# Fitting a nanobody to the loops of thioredoxin

This site on thioredoxin poses a mixed chemical problem. An exposed tryptophan and a few aliphatic side chains offer greasy surface to cover, but they lie among charged residues and loop backbone that give up water reluctantly. The binder here was a nanobody, numbered sequentially along its chain. All structures and binding effects below were computed, and would need confirming by experiment.

Target sequence: MYTELTEDTLQNIVNDNEKVVVQYGATWCGNCRIMKPKFKKLAAENEEIPFLYVDAEKLPESRKLATVDNLPTFAIFKNGELVNQVQSNQAESLINLFNELH

Starting nanobody: QVQLQESGGGLVQAGSSLRLACAATGSISGLNLMGWYRQAPGKQRGMVAIILIDGSTYYADSVKGRFTISRDNAKNTVYLQMNSLKPEDTATYYCHAGNSNRLPFLGDKYKYWGQGTQVTVSS

Here is the predicted structure of the unmutated complex.
Amino acid sequence: MYTELTEDTLQNIVNDNEKVVVQYGATWCGNCRIMKPKFKKLAAENEEIPFLYVDAEKLPESRKLATVDNLPTFAIFKNGELVNQVQSNQAESLINLFNELH
Amino acid sequence: QVQLQESGGGLVQAGSSLRLACAATGSISGLNLMGWYRQAPGKQRGMVAIILIDGSTYYADSVKGRFTISRDNAKNTVYLQMNSLKPEDTATYYCHAGNSNRLPFLGDKYKYWGQGTQVTVSS
Repeated sequence: MYTELTEDTLQNIVNDNEKVVVQYGATWCGNCRIMKPKFKKLAAENEEIPFLYVDAEKLPESRKLATVDNLPTFAIFKNGELVNQVQSNQAESLINLFNELH
Repeated sequence: QVQLQESGGGLVQAGSSLRLACAATGSISGLNLMGWYRQAPGKQRGMVAIILIDGSTYYADSVKGRFTISRDNAKNTVYLQMNSLKPEDTATYYCHAGNSNRLPFLGDKYKYWGQGTQVTVSS
């Protein structure tokens, strides 16, 4: 299920859910806009898992749960812990990252 | 390397206008974004306005409709027109130059930021 996070509460969400997928971005980030539809499509195919869009400028505590230098950065969390992350503008990289949740 | 020089800050009364300018000198190769950030005492530095090389603009919600960012490509200068100023706009305003794929708070801070100009809005 896709949601855009509006409060800086990602830590609570990753603690409360077995699996969480995150796109870190910013409003002015061109590659973030390109990748958002691909992230939403993957979310629609996996409605039982929270897929969260996190603005890394507005939500600094949520940003700190991963290493967010370049945008977009995708991160996967399992049982409250970061499993892996990738920076990419390619849908294949997002899919490969997501498949590591199993 | 890029150097950024801000000007136009000052002390004004609420409802007044100010125009900030940021002149960029040096190499801007690989930089496709310029903008303004601000930091009030005790708060984190936050985005105010961004202009991309393609002319697209982005604003913080708190300044939409009051502030306008523009660019003079001939002078490599970005302007922030600030109308209807409020006391909550009081901050140090920093010019930023960067890349639309990279967070502005990472990497070489001194290469991508101006020194800051103070804007103080009294009631």

In the starting model, the nanobody's Leu33, Ile50, Tyr58 and Pro104 gathered around the target's Trp28. Its CDR3 loop formed backbone hydrogen bonds with the target's Asp69 and Leu71, while framework Tyr37 bonded to the target's Glu57. Each new design was made from the best so far, called the working design.

1. With I50L, N101L and L106I, the target was predicted to be held far more weakly. The nanobody's Ile50, in CDR2, had rested on the target's Trp28. In CDR3, Asn101 had hydrogen-bonded to the target's Asn31 and Leu71, and Leu106 had leaned on its Asp69. The variant yielded no reliable binding pose, so the damage could not be traced to one substitution.

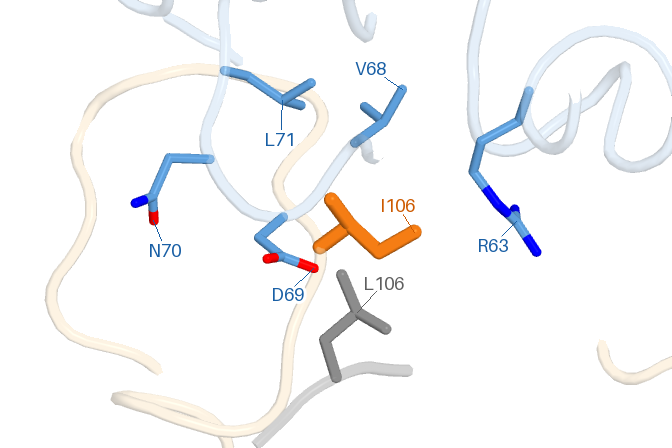
L106I, overlaid on the earlier pose near the target's Arg63 and Val68 to Leu71, with the old side chain gray, the new one orange and target residues blue. Dashes in these pictures mark polar contacts in a single prediction; some don't hold up in repeat predictions, and the text doesn't count them.

2. The L33K, F105N and K111N variant was predicted to bind more tightly, and became the working design. In CDR3, Phe105 had made no lasting contact, whereas Asn105 hydrogen-bonded to the target's Arg63 and Asp69. An amide can both accept and donate hydrogen bonds, which suits such an oppositely charged pair. Lys33, in CDR1, still lay against Trp28, and position 111 stayed clear of the target. The nanobody's Arg102 also settled against Asp69, and its Leu103 reached Trp28 and Glu57. How the three substitutions shared the gain was unresolved.

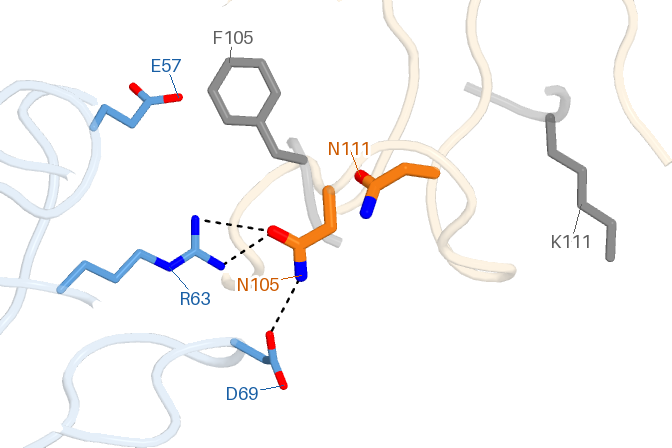
F105N and K111N, with the target's Glu57, Arg63 and Asp69.

3. Given S100T, predicted binding rose, and the substitution was carried forward. Ser100, in CDR3, had only grazed the target's Trp28 and Cys29, but threonine packed against Trp28. Its extra methyl group probably filled space beside the ring while keeping the hydroxyl. The nanobody's Pro104 also packed against Trp28, although Asn101 lost its bond to the target's Asn31.

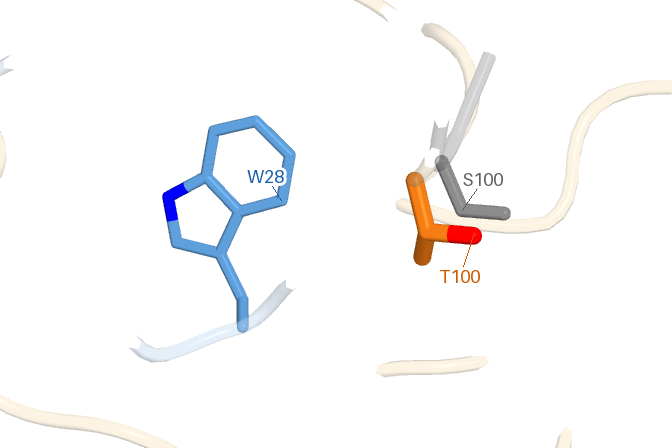
S100T beside the target's Trp28.

4. Once the nanobody acquired R102Y, the modelled complex was far less stable. Arg102, in CDR3, had lain against the target's Asp69 and hydrogen-bonded to Asn70. Tyrosine merely rested on Asn70. A long, positively charged hydrogen-bond donor seemed to suit this acidic, polar loop much better than an aromatic ring did.

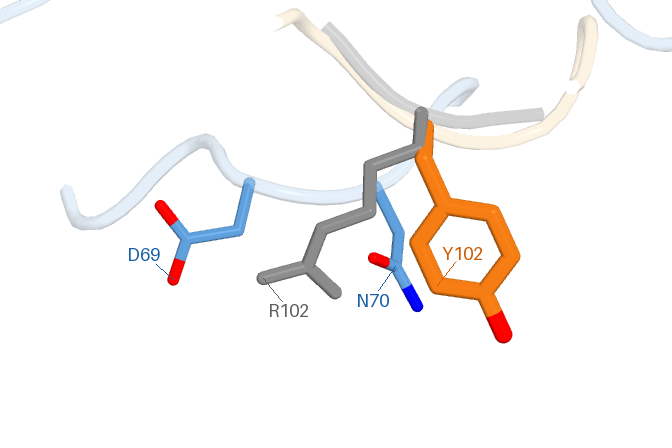
R102Y, with the target's Asp69 and Asn70.

5. Computed against the working design, K33L was negative for binding. This restored the original CDR1 leucine, which packed on the target's Trp28 just as lysine had, while the nanobody's Arg102 added packing against Asn70. The contacts did not explain the loss, but the reversal suggested that lysine had contributed to the gain in design 2.

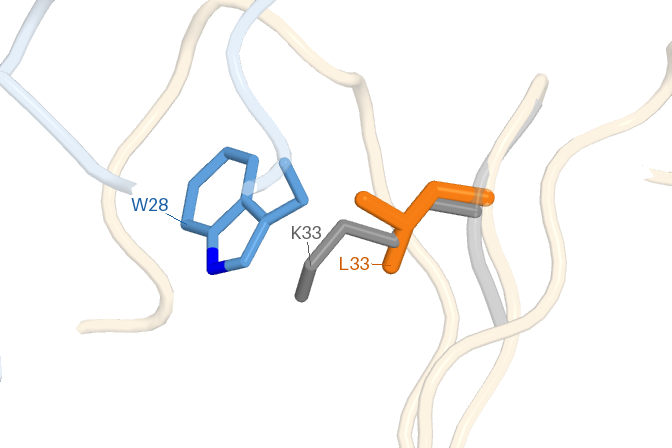
K33L beside the target's Trp28.

6. With L103I and P104N, the predicted grip on the target was far weaker. Leu103 had been the hub of CDR3, touching the target's Trp28, Ala56, Glu57, Arg63, Val68 and Leu71 and bonding backbone to backbone with Asp69. Pro104 had covered Trp28 and Glu57. No dependable pose emerged. Moving the side-chain branch toward the backbone, or removing proline's rigidity, may have upset the loop's shape.

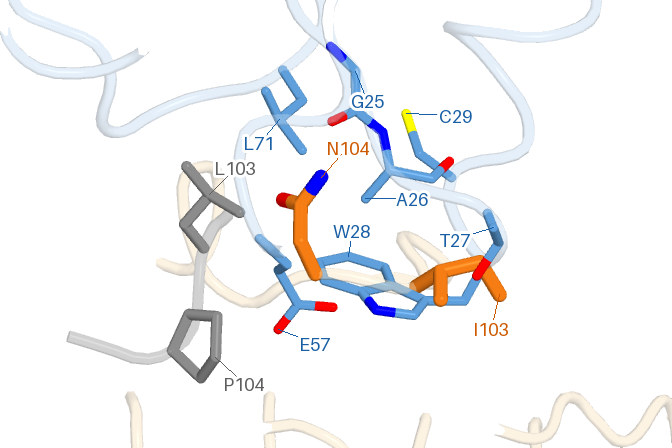
L103I and P104N, overlaid on the earlier pose near the target's Gly25 to Cys29, Glu57 and Leu71.

7. The R102V variant was predicted to bind far less tightly than the working design. Where arginine had engaged the target's Asp69 and Asn70, valine only brushed those residues and Trp28. The nanobody's Asn105 also lost its bond to Asp69. Short and nonpolar, valine apparently could replace neither arginine's reach nor its polar interactions.

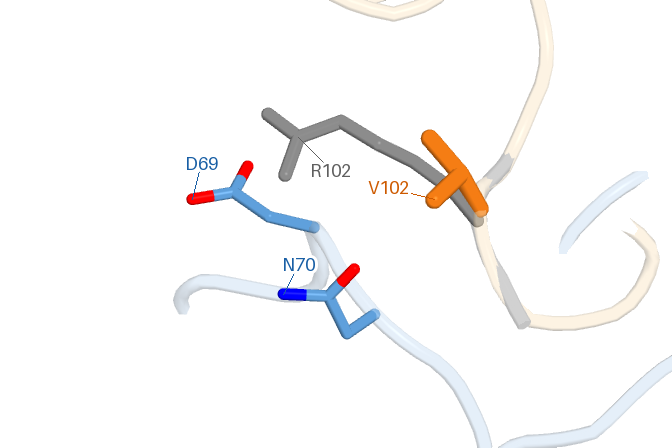
R102V, with the target's Asp69 and Asn70.

8. Given Y58S and L103W, predicted binding dropped. In CDR2, Tyr58 had packed on the target's Thr27 and Trp28 and bonded to Arg33, whereas serine offered only a hydrogen bond to Thr27. Trp103 kept the backbone bond and most of leucine's neighbours, trading the target's Val68 for packing on Asp69. The nanobody's Met47 newly touched Glu57, and Arg102 bonded to the Asp69 backbone. Either the missing ring at 58 or the extra bulk at 103 could have outweighed these additions.

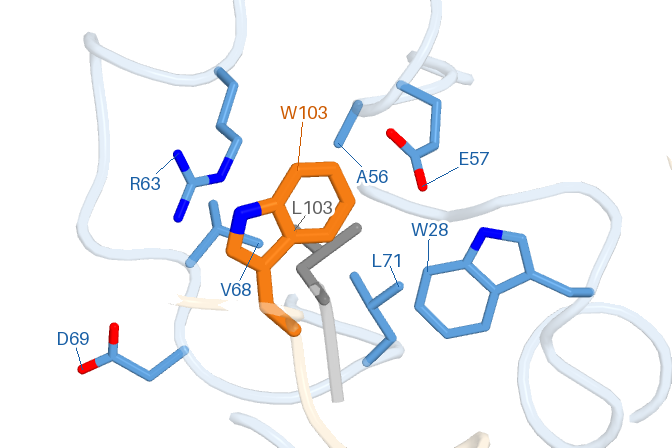
L103W among the target's Trp28, Ala56, Glu57, Arg63, Val68, Asp69 and Leu71.

9. With L52V and R102T in place, the complex was expected to be far less stable. Position 52, in CDR2, only skimmed the target's Trp28 before and after. Thr102 preserved the hydrogen bond to Asn70 but not the packing on Asp69. The nanobody's Asn105 lost its Asp69 bond too, although Asn101 regained Asn31. Bonding to Asn70 may therefore have been only part of arginine's value, though L52V clouded that reading.

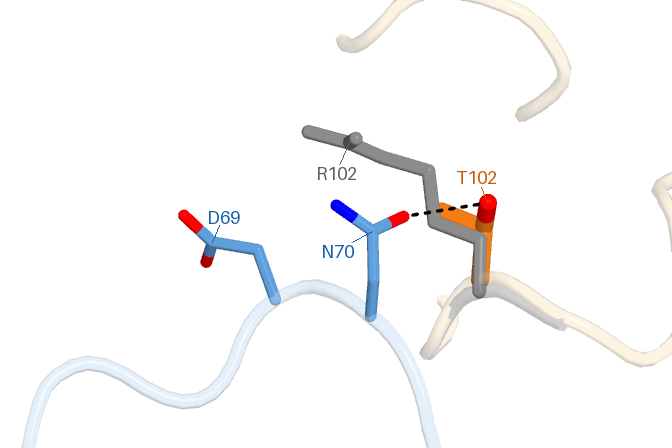
R102T, with the target's Asp69 and Asn70.

10. The computed effect of T100V with N101L was strongly negative for binding. Valine resembles threonine without the hydroxyl, yet it made only glancing contact with the target's Trp28. Leu101 kept the backbone bond to Leu71, which needs no particular side chain, but the nanobody's Leu103 slipped off Ala56. The pair may have shifted how CDR3 sat.

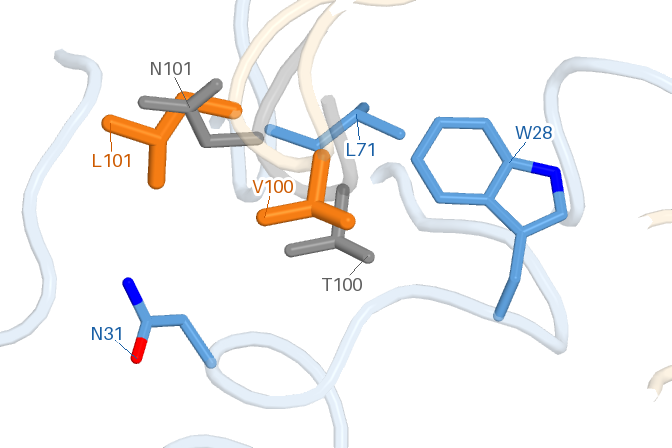
N101L and T100V, with the target's Trp28, Asn31 and Leu71.

11. With Y58F and N101W, the target was predicted to be held more tightly, and this became the working design. Phe58 gave up the hydrogen bond to the target's Arg33 but kept the packing on Thr27 and Trp28, suggesting that the ring mattered more than the hydroxyl. Trp101 retained the backbone bond to Leu71 and added packing against Asn70. That broad new surface plausibly helped, though neither substitution was tried alone.

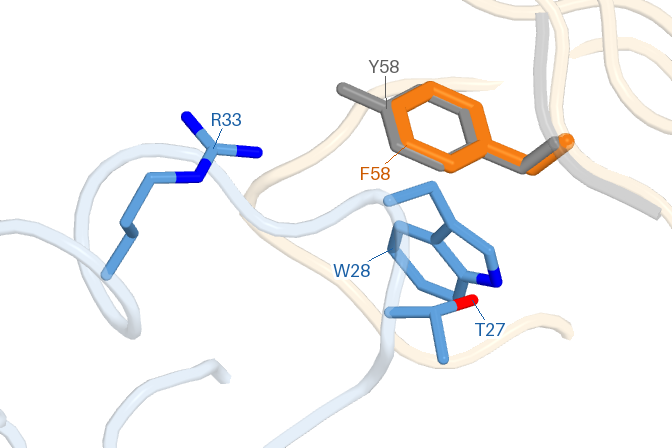
Y58F, with the target's Thr27, Trp28 and Arg33.

12. The T100V and R102Y variant was predicted to bind far less tightly. This time Val100 did pack on the target's Trp28, while Tyr102 again exchanged the Asn70 hydrogen bond for simple contact. The nanobody's Trp101 picked up Asn31, but Pro104 left Trp28 and Asn105 lost its Asp69 bond. R102Y had been costly alone, so this design said little about valine.

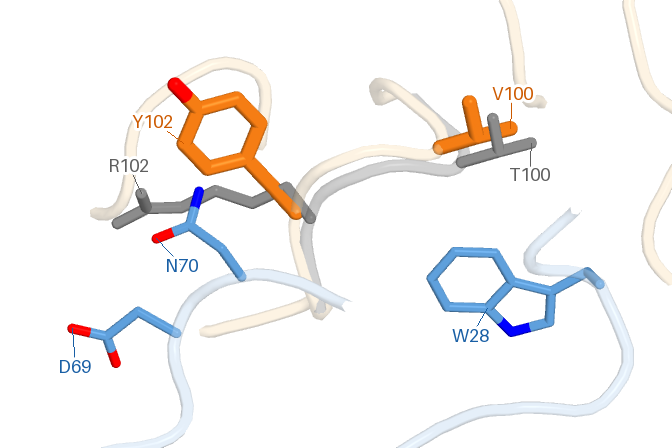
R102Y and T100V, with the target's Trp28, Asp69 and Asn70.

13. Given T100V, W101M and N105Q, predicted binding fell sharply. Val100 made little contact with the target's Trp28, and the nanobody's Leu103 lost touch with that ring. Met101 kept the Leu71 backbone bond but not the packing on Asn70. The longer Gln105 still bonded to Asp69, but took the Val68 backbone in place of Arg63. With so much changing, no single cause stood out.

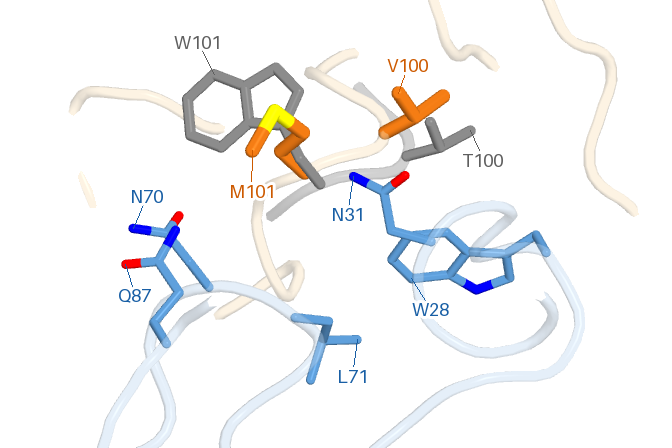
W101M and T100V, with the target's Trp28, Asn31, Asn70, Leu71 and Gln87.

14. Once the nanobody acquired T100E, the modelled complex was less stable. Threonine's packing on the target's Trp28 gave way to faint contacts with Trp28, Cys29 and Gly30. A flexible carboxylate that found no hydrogen-bond partner was probably a poor exchange for a compact side chain fitted against the ring.

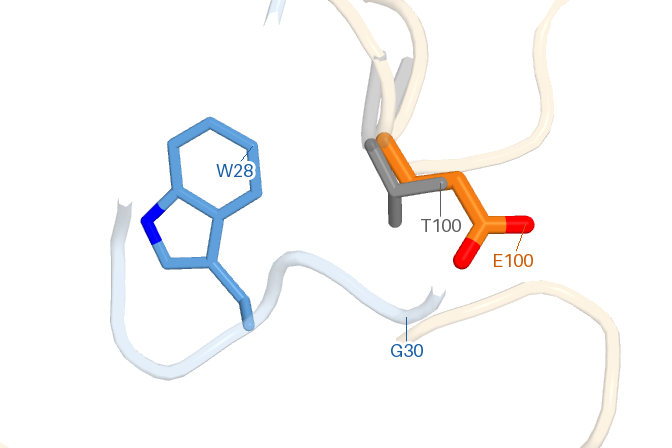
T100E, with the target's Trp28 and Gly30.

15. Computed against the working design, K33L, L103Y and P104Y were heavily negative for binding. All three original residues had touched the target's Trp28, and Leu103 had also nestled among Ala56, Arg63, Val68 and Leu71. The variant had no trustworthy pose. Adjacent tyrosines may have crowded the centre of the interface, and K33L had already been unfavorable alone.

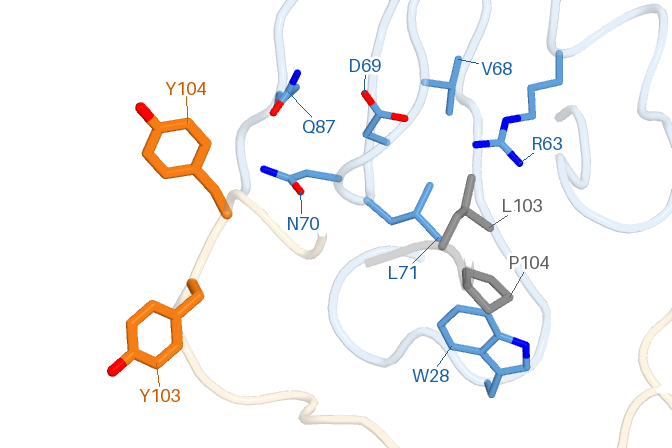
L103Y and P104Y, overlaid on the earlier pose near the target's Trp28, Arg63, Val68 to Leu71 and Gln87.

16. With L52V and T100A, the target was predicted to be held far more weakly. Position 52 remained marginal, and Ala100 only brushed the target's Trp28 and Cys29. The nanobody's Trp101 came away from Asn70, and its Pro104 from Trp28. Alanine may have been too small to support the surrounding loop, although L52V could also have contributed.

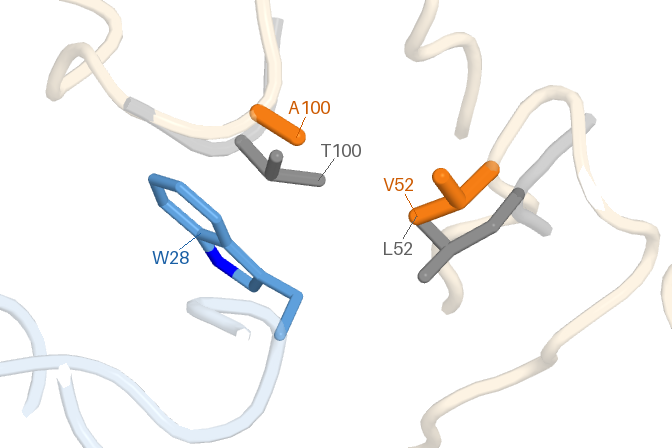
T100A and L52V, with the target's Trp28.

The best overall was design 11, which carried L33K, Y58F, S100T, N101W, F105N and K111N. Its interface was modelled with confidence, and it was predicted to bind far better than the starting nanobody.

Final sequence: QVQLQESGGGLVQAGSSLRLACAATGSISGLNKMGWYRQAPGKQRGMVAIILIDGSTFYADSVKGRFTISRDNAKNTVYLQMNSLKPEDTATYYCHAGNTWRLPNLGDKYNYWGQGTQVTVSS

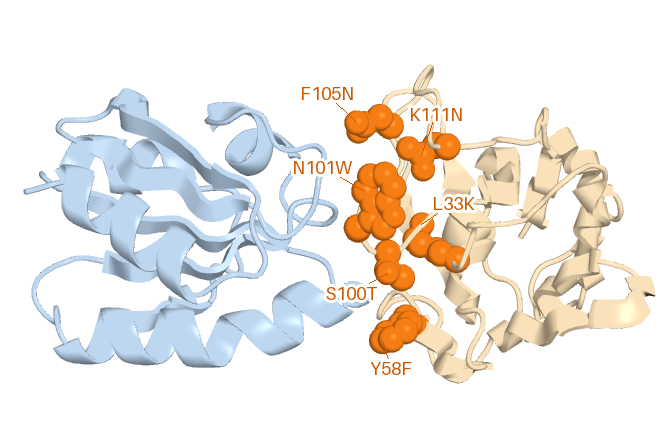
The final complex, with the target pale blue, the nanobody pale orange and the side chains that differ from the start as orange spheres.

What does this target want from a binder? The predictions favored enclosing its Trp28 with the nanobody's Lys33, Ile50, Phe58, Thr100, Leu103 and Pro104. Lysine outdid leucine at 33, and compact threonine outdid serine and glutamate at 100. The better designs kept an aromatic ring at 58, with or without its hydroxyl. At the edge, framework Tyr37 and Gln44 met the target's Glu57 and Pro60, respectively.

Along the target's Asp69 to Leu71 loop, the predictions favored backbone pairing from positions 101 and 103. The preferred side chains were a broad tryptophan at 101, a long, charged arginine at 102, leucine in the hydrophobic patch at 103, and a short amide at 105 bridging Arg63 and Asp69. They argued most clearly against replacing Arg102. Every design that changed Leu103 or Pro104, or put valine or alanine at 100, also fared worse, though always alongside other substitutions.